The surface covered by this nanobody combined two kinds of terrain: a long N-terminal loop and a group of strands with their adjoining turns. It belonged to the UPF0235 protein ThorAB25_04680 from Candidatus Thorarchaeota. All the structures and binding effects I describe were computed, and none was tested at the bench.

Target sequence: MDTYNLEPMVNAIWETARGTLLRIIVRPNSKEKNFLAHITPEAILVNLRGPAREGKANSELLKKLSKLLNISTSEISLVAGHKSREKTMLIVGMSAEELTNKLMNVT

Starting nanobody: EVQLVESGGGLVQPGRSLTLSCAASGSISSEYLMGWYRQAPGKQRELVAAIIVDLASYADSVKGRFTISRDNAKNSIYLQMNSLRPEDTALYYCARTEQLHPGLYYWGQGTQVTVSS

Computed backbone of the complex, before any changes:
Amino acid sequence: MDTYNLEPMVNAIWETARGTLLRIIVRPNSKEKNFLAHITPEAILVNLRGPAREGKANSELLKKLSKLLNISTSEISLVAGHKSREKTMLIVGMSAEELTNKLMNVT
Amino acid sequence: EVQLVESGGGLVQPGRSLTLSCAASGSISSEYLMGWYRQAPGKQRELVAAIIVDLASYADSVKGRFTISRDNAKNSIYLQMNSLRPEDTALYYCARTEQLHPGLYYWGQGTQVTVSS
Repeated sequence: MDTYNLEPMVNAIWETARGTLLRIIVRPNSKEKNFLAHITPEAILVNLRGPAREGKANSELLKKLSKLLNISTSEISLVAGHKSREKTMLIVGMSAEELTNKLMNVT
Repeated sequence: EVQLVESGGGLVQPGRSLTLSCAASGSISSEYLMGWYRQAPGKQRELVAAIIVDLASYADSVKGRFTISRDNAKNSIYLQMNSLRPEDTALYYCARTEQLHPGLYYWGQGTQVTVSS
């Protein structure tokens, strides 16, 4: 009754008219040095030092993503998942192809 | 829990239009990623359009012809399909993310769209 068909079918990177969406799964309270942990078809996994919830982890995510992609934090917005390990970011001024290439070049 | 019910499919001639509807019967938030997927006979299910909040994305094969929208008051999403082609023939599914298991979705049973002369 709760679900009919539960299958993993979501892409990590989606282009919209306002920019490219990037789905991120956060590993909070991480001691790992590397920010980018893993790329999957459904999301990128990242390591953050702080907890996944509230503004501290979100600020850390924005700063590290800005550095990884070499773009201003003003071009990155958190649009969903403010209190969740699963976050959706909007990257303006970058196509899905450009974002994919940047992510693949740093792994 | 969420149940998703698709409607609006049918048999249409090429070049015509259809609007699909997907009603969710449970509580949903606009922060859930929702979308339309389709599966043609003998093919893998593919993403057609997705929406989160007010941000929409489309497969290349439908850009400019299909429009996804959301009505938060009705817990519903829609797919306006214009300039339909025989290649759009498929079973169309509505889907919504499962918040506790990233990458997993709730799915409807689907609504058939057949584009044929």

I number each chain sequentially, without an antibody scheme. Mutations always belong to the binder, and each design was built on and compared with the best so far, the incumbent.

We began with L55N in CDR2, where leucine lay against the target's T16, R18, L21 and V79. The binder's predicted hold was weaker, and no reliable binding arrangement emerged. A polar amide was probably a poor substitute beside the nonpolar L21 and V79.

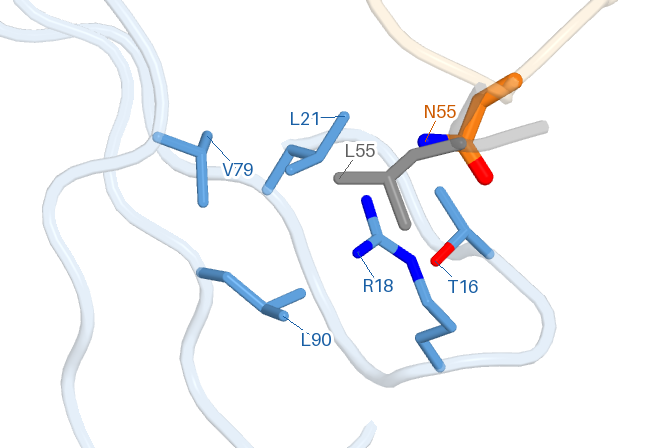
L55N is shown with the old side chain in gray, the new one in orange, and target residues T16, R18, L21 and V79 in blue. Only one of the repeated predictions is pictured each time, with dashes for its possible hydrogen bonds; the discussion ignores those that don't recur across predictions.

Next came M34D+G103T. M34 in CDR1 had no consistent partner, while G103 in CDR3 grazed target E7 and E42. The modeled interaction gained greatly in strength, making this the incumbent. T103 formed a backbone-to-backbone hydrogen bond with target N5 and rested on P8, while D34 only brushed target M9. Contacts with target R23, E15 and I25 disappeared. Replacing a flexible glycine may have steadied CDR3, but the two mutations were not separated.

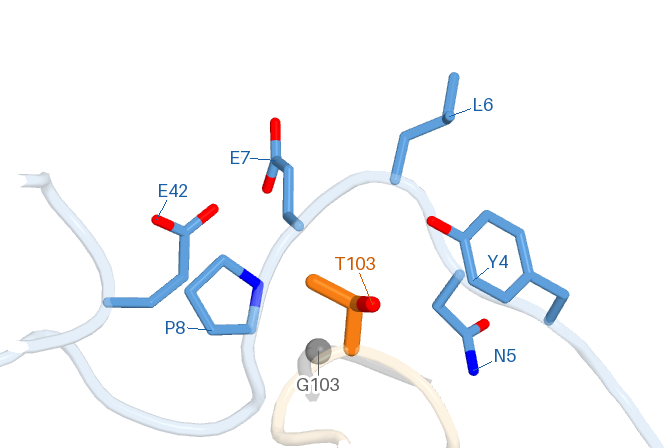
G103T is shown near target N5, E7, P8 and E42, with the old binder laid onto the new pose.

Y105L replaced a CDR3 tyrosine that leaned on target N5 and M9. It was predicted to make binding far worse, and the binder had no convincing placement. In this setting, the ring or its hydroxyl may have helped position the loop.

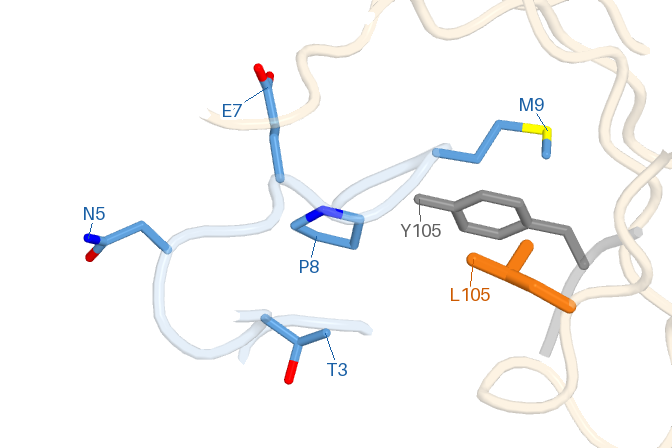
Y105L is shown beside target T3, N5 and M9.

P102M+Y105E changed that same tyrosine along with the CDR3 proline touching target E42. The computed complex seemed more loosely bound. Both new side chains made only glancing contacts, and binder T103 lost its backbone bond to target N5. Losing either the proline's rigidity or the tyrosine's packing surface could have been responsible.

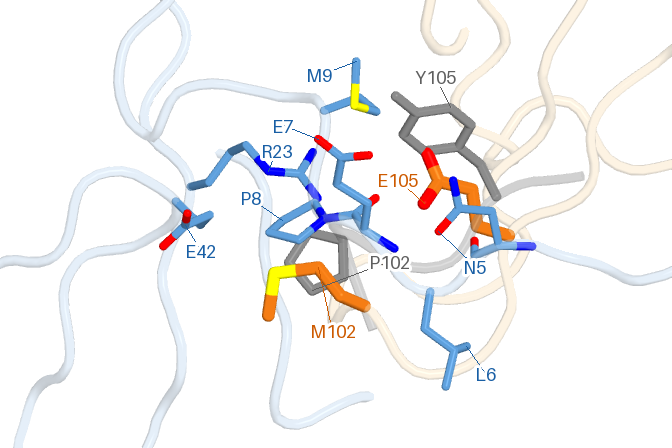
P102M+Y105E is shown among target N5 through M9, R23 and E42.

L33V shortened a CDR1 side chain resting on target M9 and W14. This variant was expected to associate less readily than the incumbent. Valine touched target M9 and V10 but not W14, and binder E31 let go of target A80 and G81. New framework contacts with the N-terminal loop apparently did not make up for the shift.

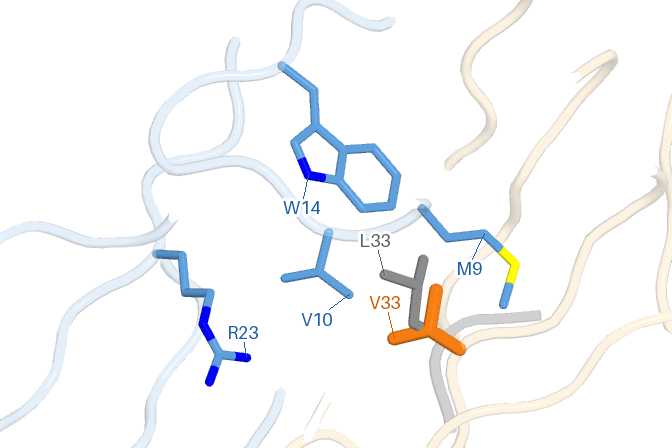
L33V is shown with target M9, V10, W14 and R23.

D34F altered the CDR1 aspartate that skimmed target M9. Following this mutation, the target was predicted to be bound far worse, with no dependable pose. So faint a contact explained little, although the bulky ring may have disturbed the nanobody itself.

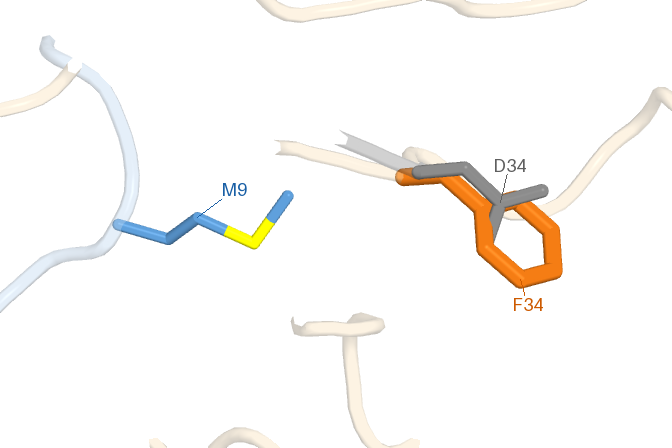
D34F is shown beside target M9.

A50F+I52Y put two aromatics into CDR2. A50 had lightly touched target V10 and W14, and I52 had packed against W14, A80 and T88. The modeled grip was weaker. The binder sat differently, with F50 on target I25 and L45, and Y52 on target R27, A37, H38 and L45. The original site probably lacked room for both rings.

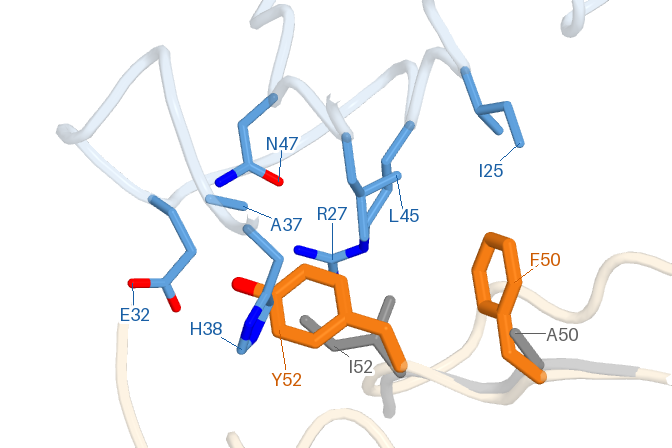
A50F+I52Y is shown near target I25, R27, H38 and L45, with the old binder laid onto the new pose.

L100P+T103R changed two CDR3 residues, the leucine against target E86 and the threonine engaging target N5 and P8. The predicted interaction strengthened, and both mutations were carried forward. R103 kept those contacts, packed against target Y4, added hydrogen bonds to N5 and the L6 backbone, and formed a salt bridge with E42. The backbones of binder P100 and P102 bonded to target R23 and M9, respectively. This richer network plausibly helped, though neither mutation could be credited alone.

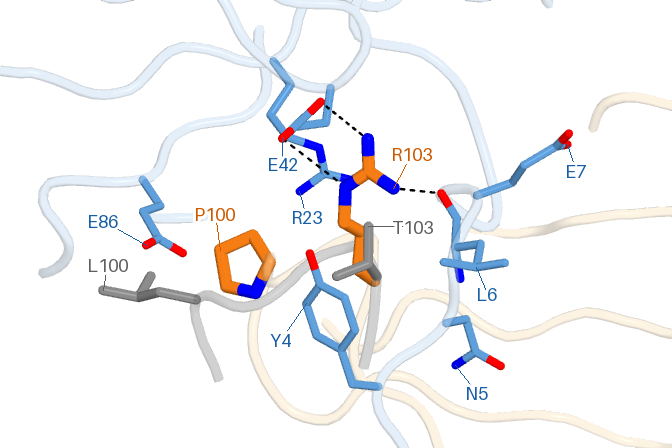
L100P+T103R is shown with target Y4, N5, R23, E42 and E86.

R96G+H101Q also lay in CDR3, where R96 grazed target M9 and H101 both packed against and hydrogen-bonded to target E86. The pair made predicted binding far worse and left the pose uncertain. Glycine may have loosened the base of the loop, or glutamine may have failed to replace histidine's contacts.

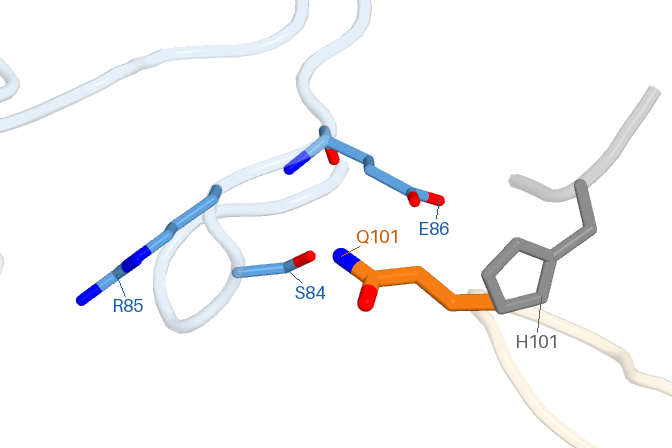
H101Q is shown near target S84, R85 and E86, with the variant laid onto the earlier design's pose.

Q99P replaced a CDR3 glutamine with no regular target partner. With it, the modeled complex seemed less tightly bound. P99 just reached target E86, but binder P100 lost its contacts with target R23 and E86. Two consecutive prolines may have constrained the loop awkwardly.

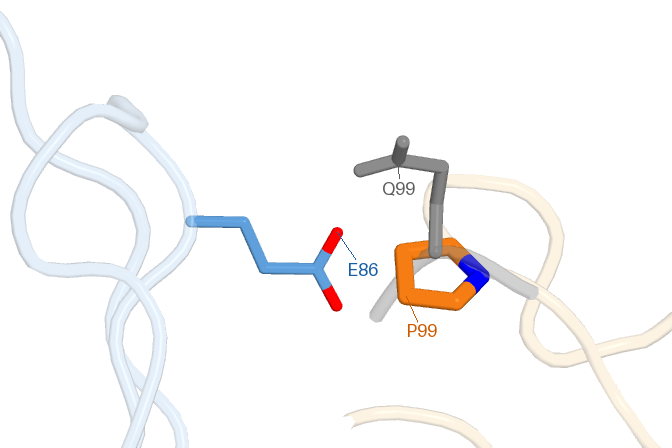
Q99P is shown beside target E86.

E31Y+L33V took us back to CDR1. E31 had rested on target A80 and hydrogen-bonded to H82 and the G81 backbone, while L33 touched target M9 and V10. The variant was expected to associate much less readily, and no trustworthy pose appeared. Valine had already been unfavorable alone, and tyrosine may also have disrupted the glutamate's bonds.

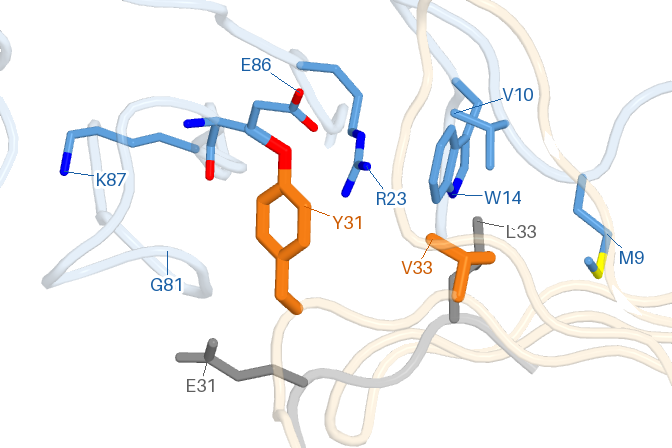
E31Y+L33V is shown with target M9, V10, W14 and G81.

E31D+D34M shortened that same glutamate and restored methionine at the position skimming target M9. Afterward, the target was predicted to be held less well. D31 retained target A80 and G81 but lost the H82 bond, while M34 remained at the fringe of the interface. Shorter reach was one possible cause, and the loss of D34 another.

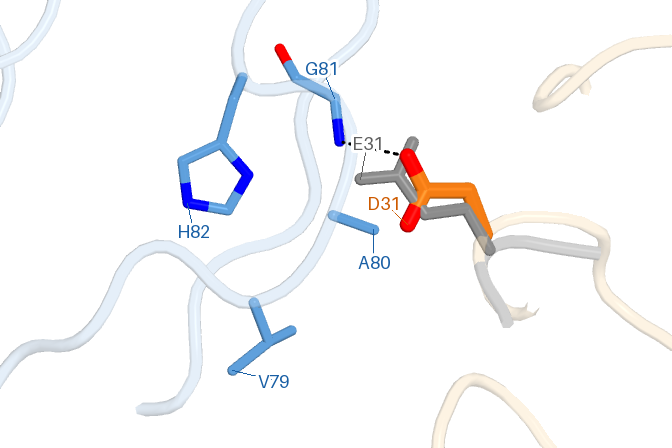
E31D is shown beside target V79, A80, G81 and H82.

Q99P+P100L+Y105L reworked CDR3. Q99 had no steady partner, P100 engaged target R23 and E86, and Y105 touched target N5 and M9 and bonded to the backbones of T3 and E7. The predicted hold was stronger, and this became the incumbent. L100 lay against target R85 and E86, bonding to the latter through its backbone. L105 kept all the tyrosine's partners except E7. Binder W107 gained a backbone bond with target M1, although P102 lost contacts.

Q99P and Y105L had each been unfavorable alone. Here, however, P99 no longer preceded another proline, and L105 sat in a loop containing R103. Their effects seemed to depend on their neighbors.

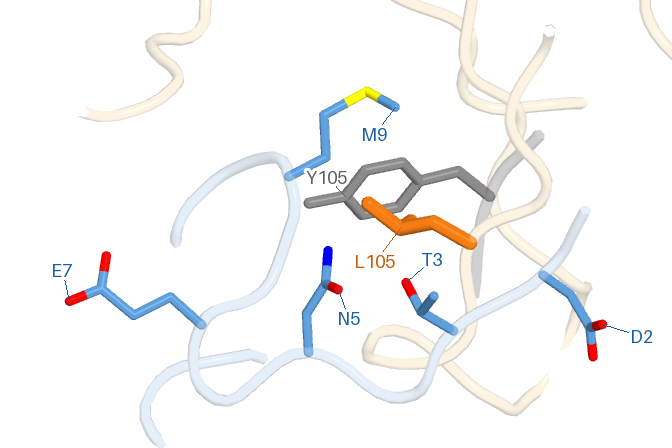
Y105L is shown with target D2, T3, N5, E7 and M9.

L55Q+L100D+L104I replaced three leucines: the one in CDR2 on target R18, L21 and V79, and the two in CDR3 on target R85 and E86 and on target D2. The computed interaction lost much of its strength. Q55 hydrogen-bonded to target T16 but left V79, D100 traded its contacts for a bond to target S84, and I104 met target Y4. Backbone pairing with target T3 and N5 was lost. Reduced nonpolar packing and a negative charge near target E86 were both plausible causes.

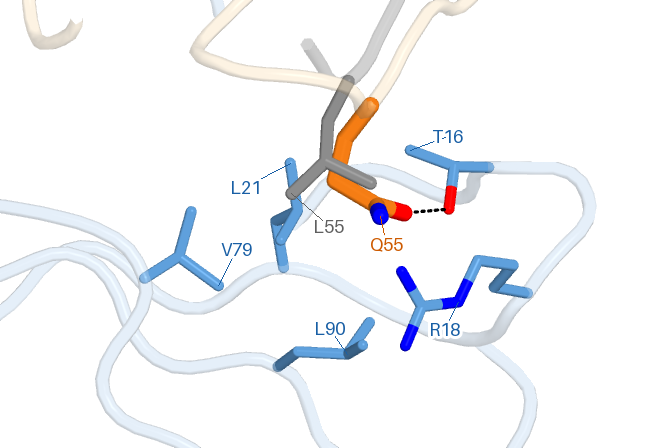
L55Q is shown among target T16, R18, L21 and V79.

D54Y replaced the CDR2 aspartate that formed a salt bridge with target R18. It made modeled binding far worse, with no well-defined pose. Tyrosine could not supply the negative charge, which suggested that the charge pair mattered.

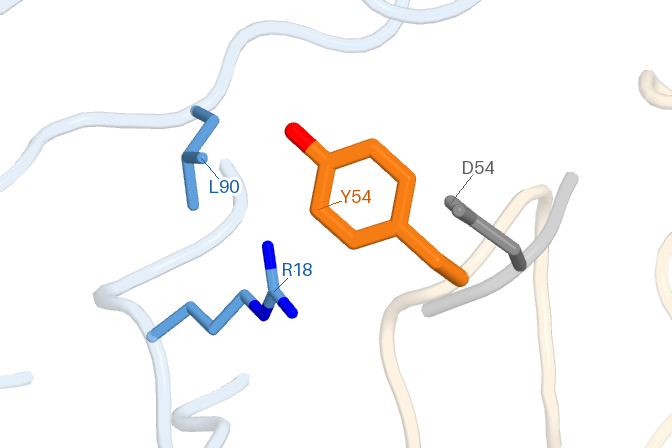
D54Y is shown near target R18 and L90.

L104I, by itself, changed the CDR3 leucine lying against target D2. The predicted complex seemed more tightly bound, and the mutation was kept. Binder I104 and Y106 both moved their contact from target D2 to T3, and binder P102 regained target R23, although W107 lost hydrogen bonds to target M1 and T3. Beta-branched isoleucine may have favored an extended backbone alongside the target's loop.

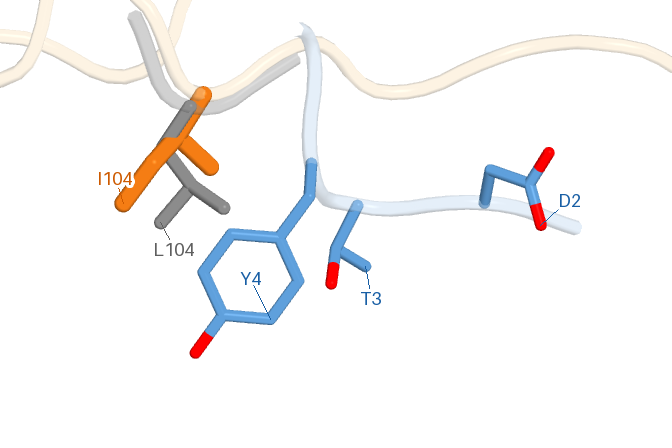
L104I is shown beside target D2, T3 and Y4.

R103Y replaced the CDR3 arginine that bonded to the backbones of target N5 and L6 and paired its charge with E42. Following this change, the target was expected to be bound better, giving a new incumbent. Y103 kept the backbone pairing with target N5, hydrogen-bonded to E42, and packed across Y4, L6, E7, P8 and E42. The broad ring contact apparently outweighed the lost salt bridge.

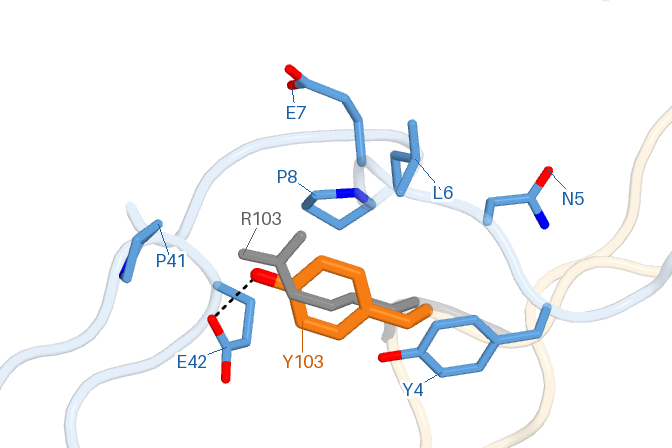
R103Y is shown with target Y4 through P8, P41 and E42.

That design was the best of the series. It differed from the start by M34D+Q99P+G103Y+L104I+Y105L and was predicted to bind far better, with a confidently modeled interface.

Final nanobody: EVQLVESGGGLVQPGRSLTLSCAASGSISSEYLDGWYRQAPGKQRELVAAIIVDLASYADSVKGRFTISRDNAKNSIYLQMNSLRPEDTALYYCARTEPLHPYILYWGQGTQVTVSS

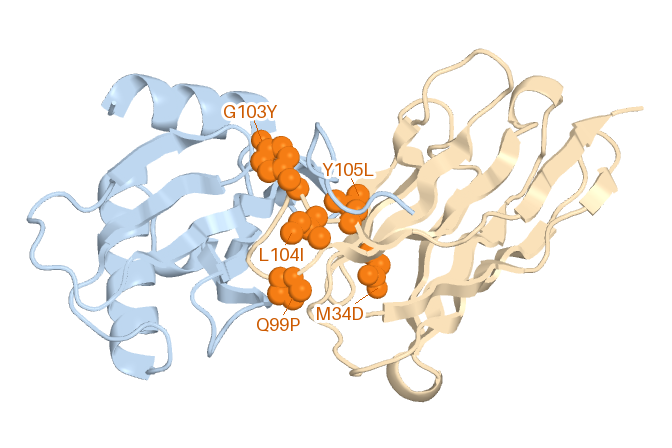
The whole final complex is shown with the target in pale blue, the binder in pale orange, and side chains that differ from the start as orange spheres.

So what did this target want? The predictions favored a CDR3 running along its N-terminal loop, with the backbones of binder positions 103 and 105 paired to target N5 and T3. They preferred tyrosine at 103 and isoleucine at 104. Leucine served at 105 in the company of P99 and L100, the latter lying on target R85 and E86. Binder L33, Y37, L47, A50 and L105 gathered around target M9 in a largely nonpolar cluster.

Elsewhere, the favored binder kept an acid at 54 for target R18, leucine at 55 for target L21 and V79, and glutamate at 31 for target A80 and G81. It also carried D34, whose role the contacts did not explain. The predictions argued against polar amides at 55, valine at 33, aromatic rings at 34 or 54 or at 50 and 52 together, and consecutive prolines at 99 and 100.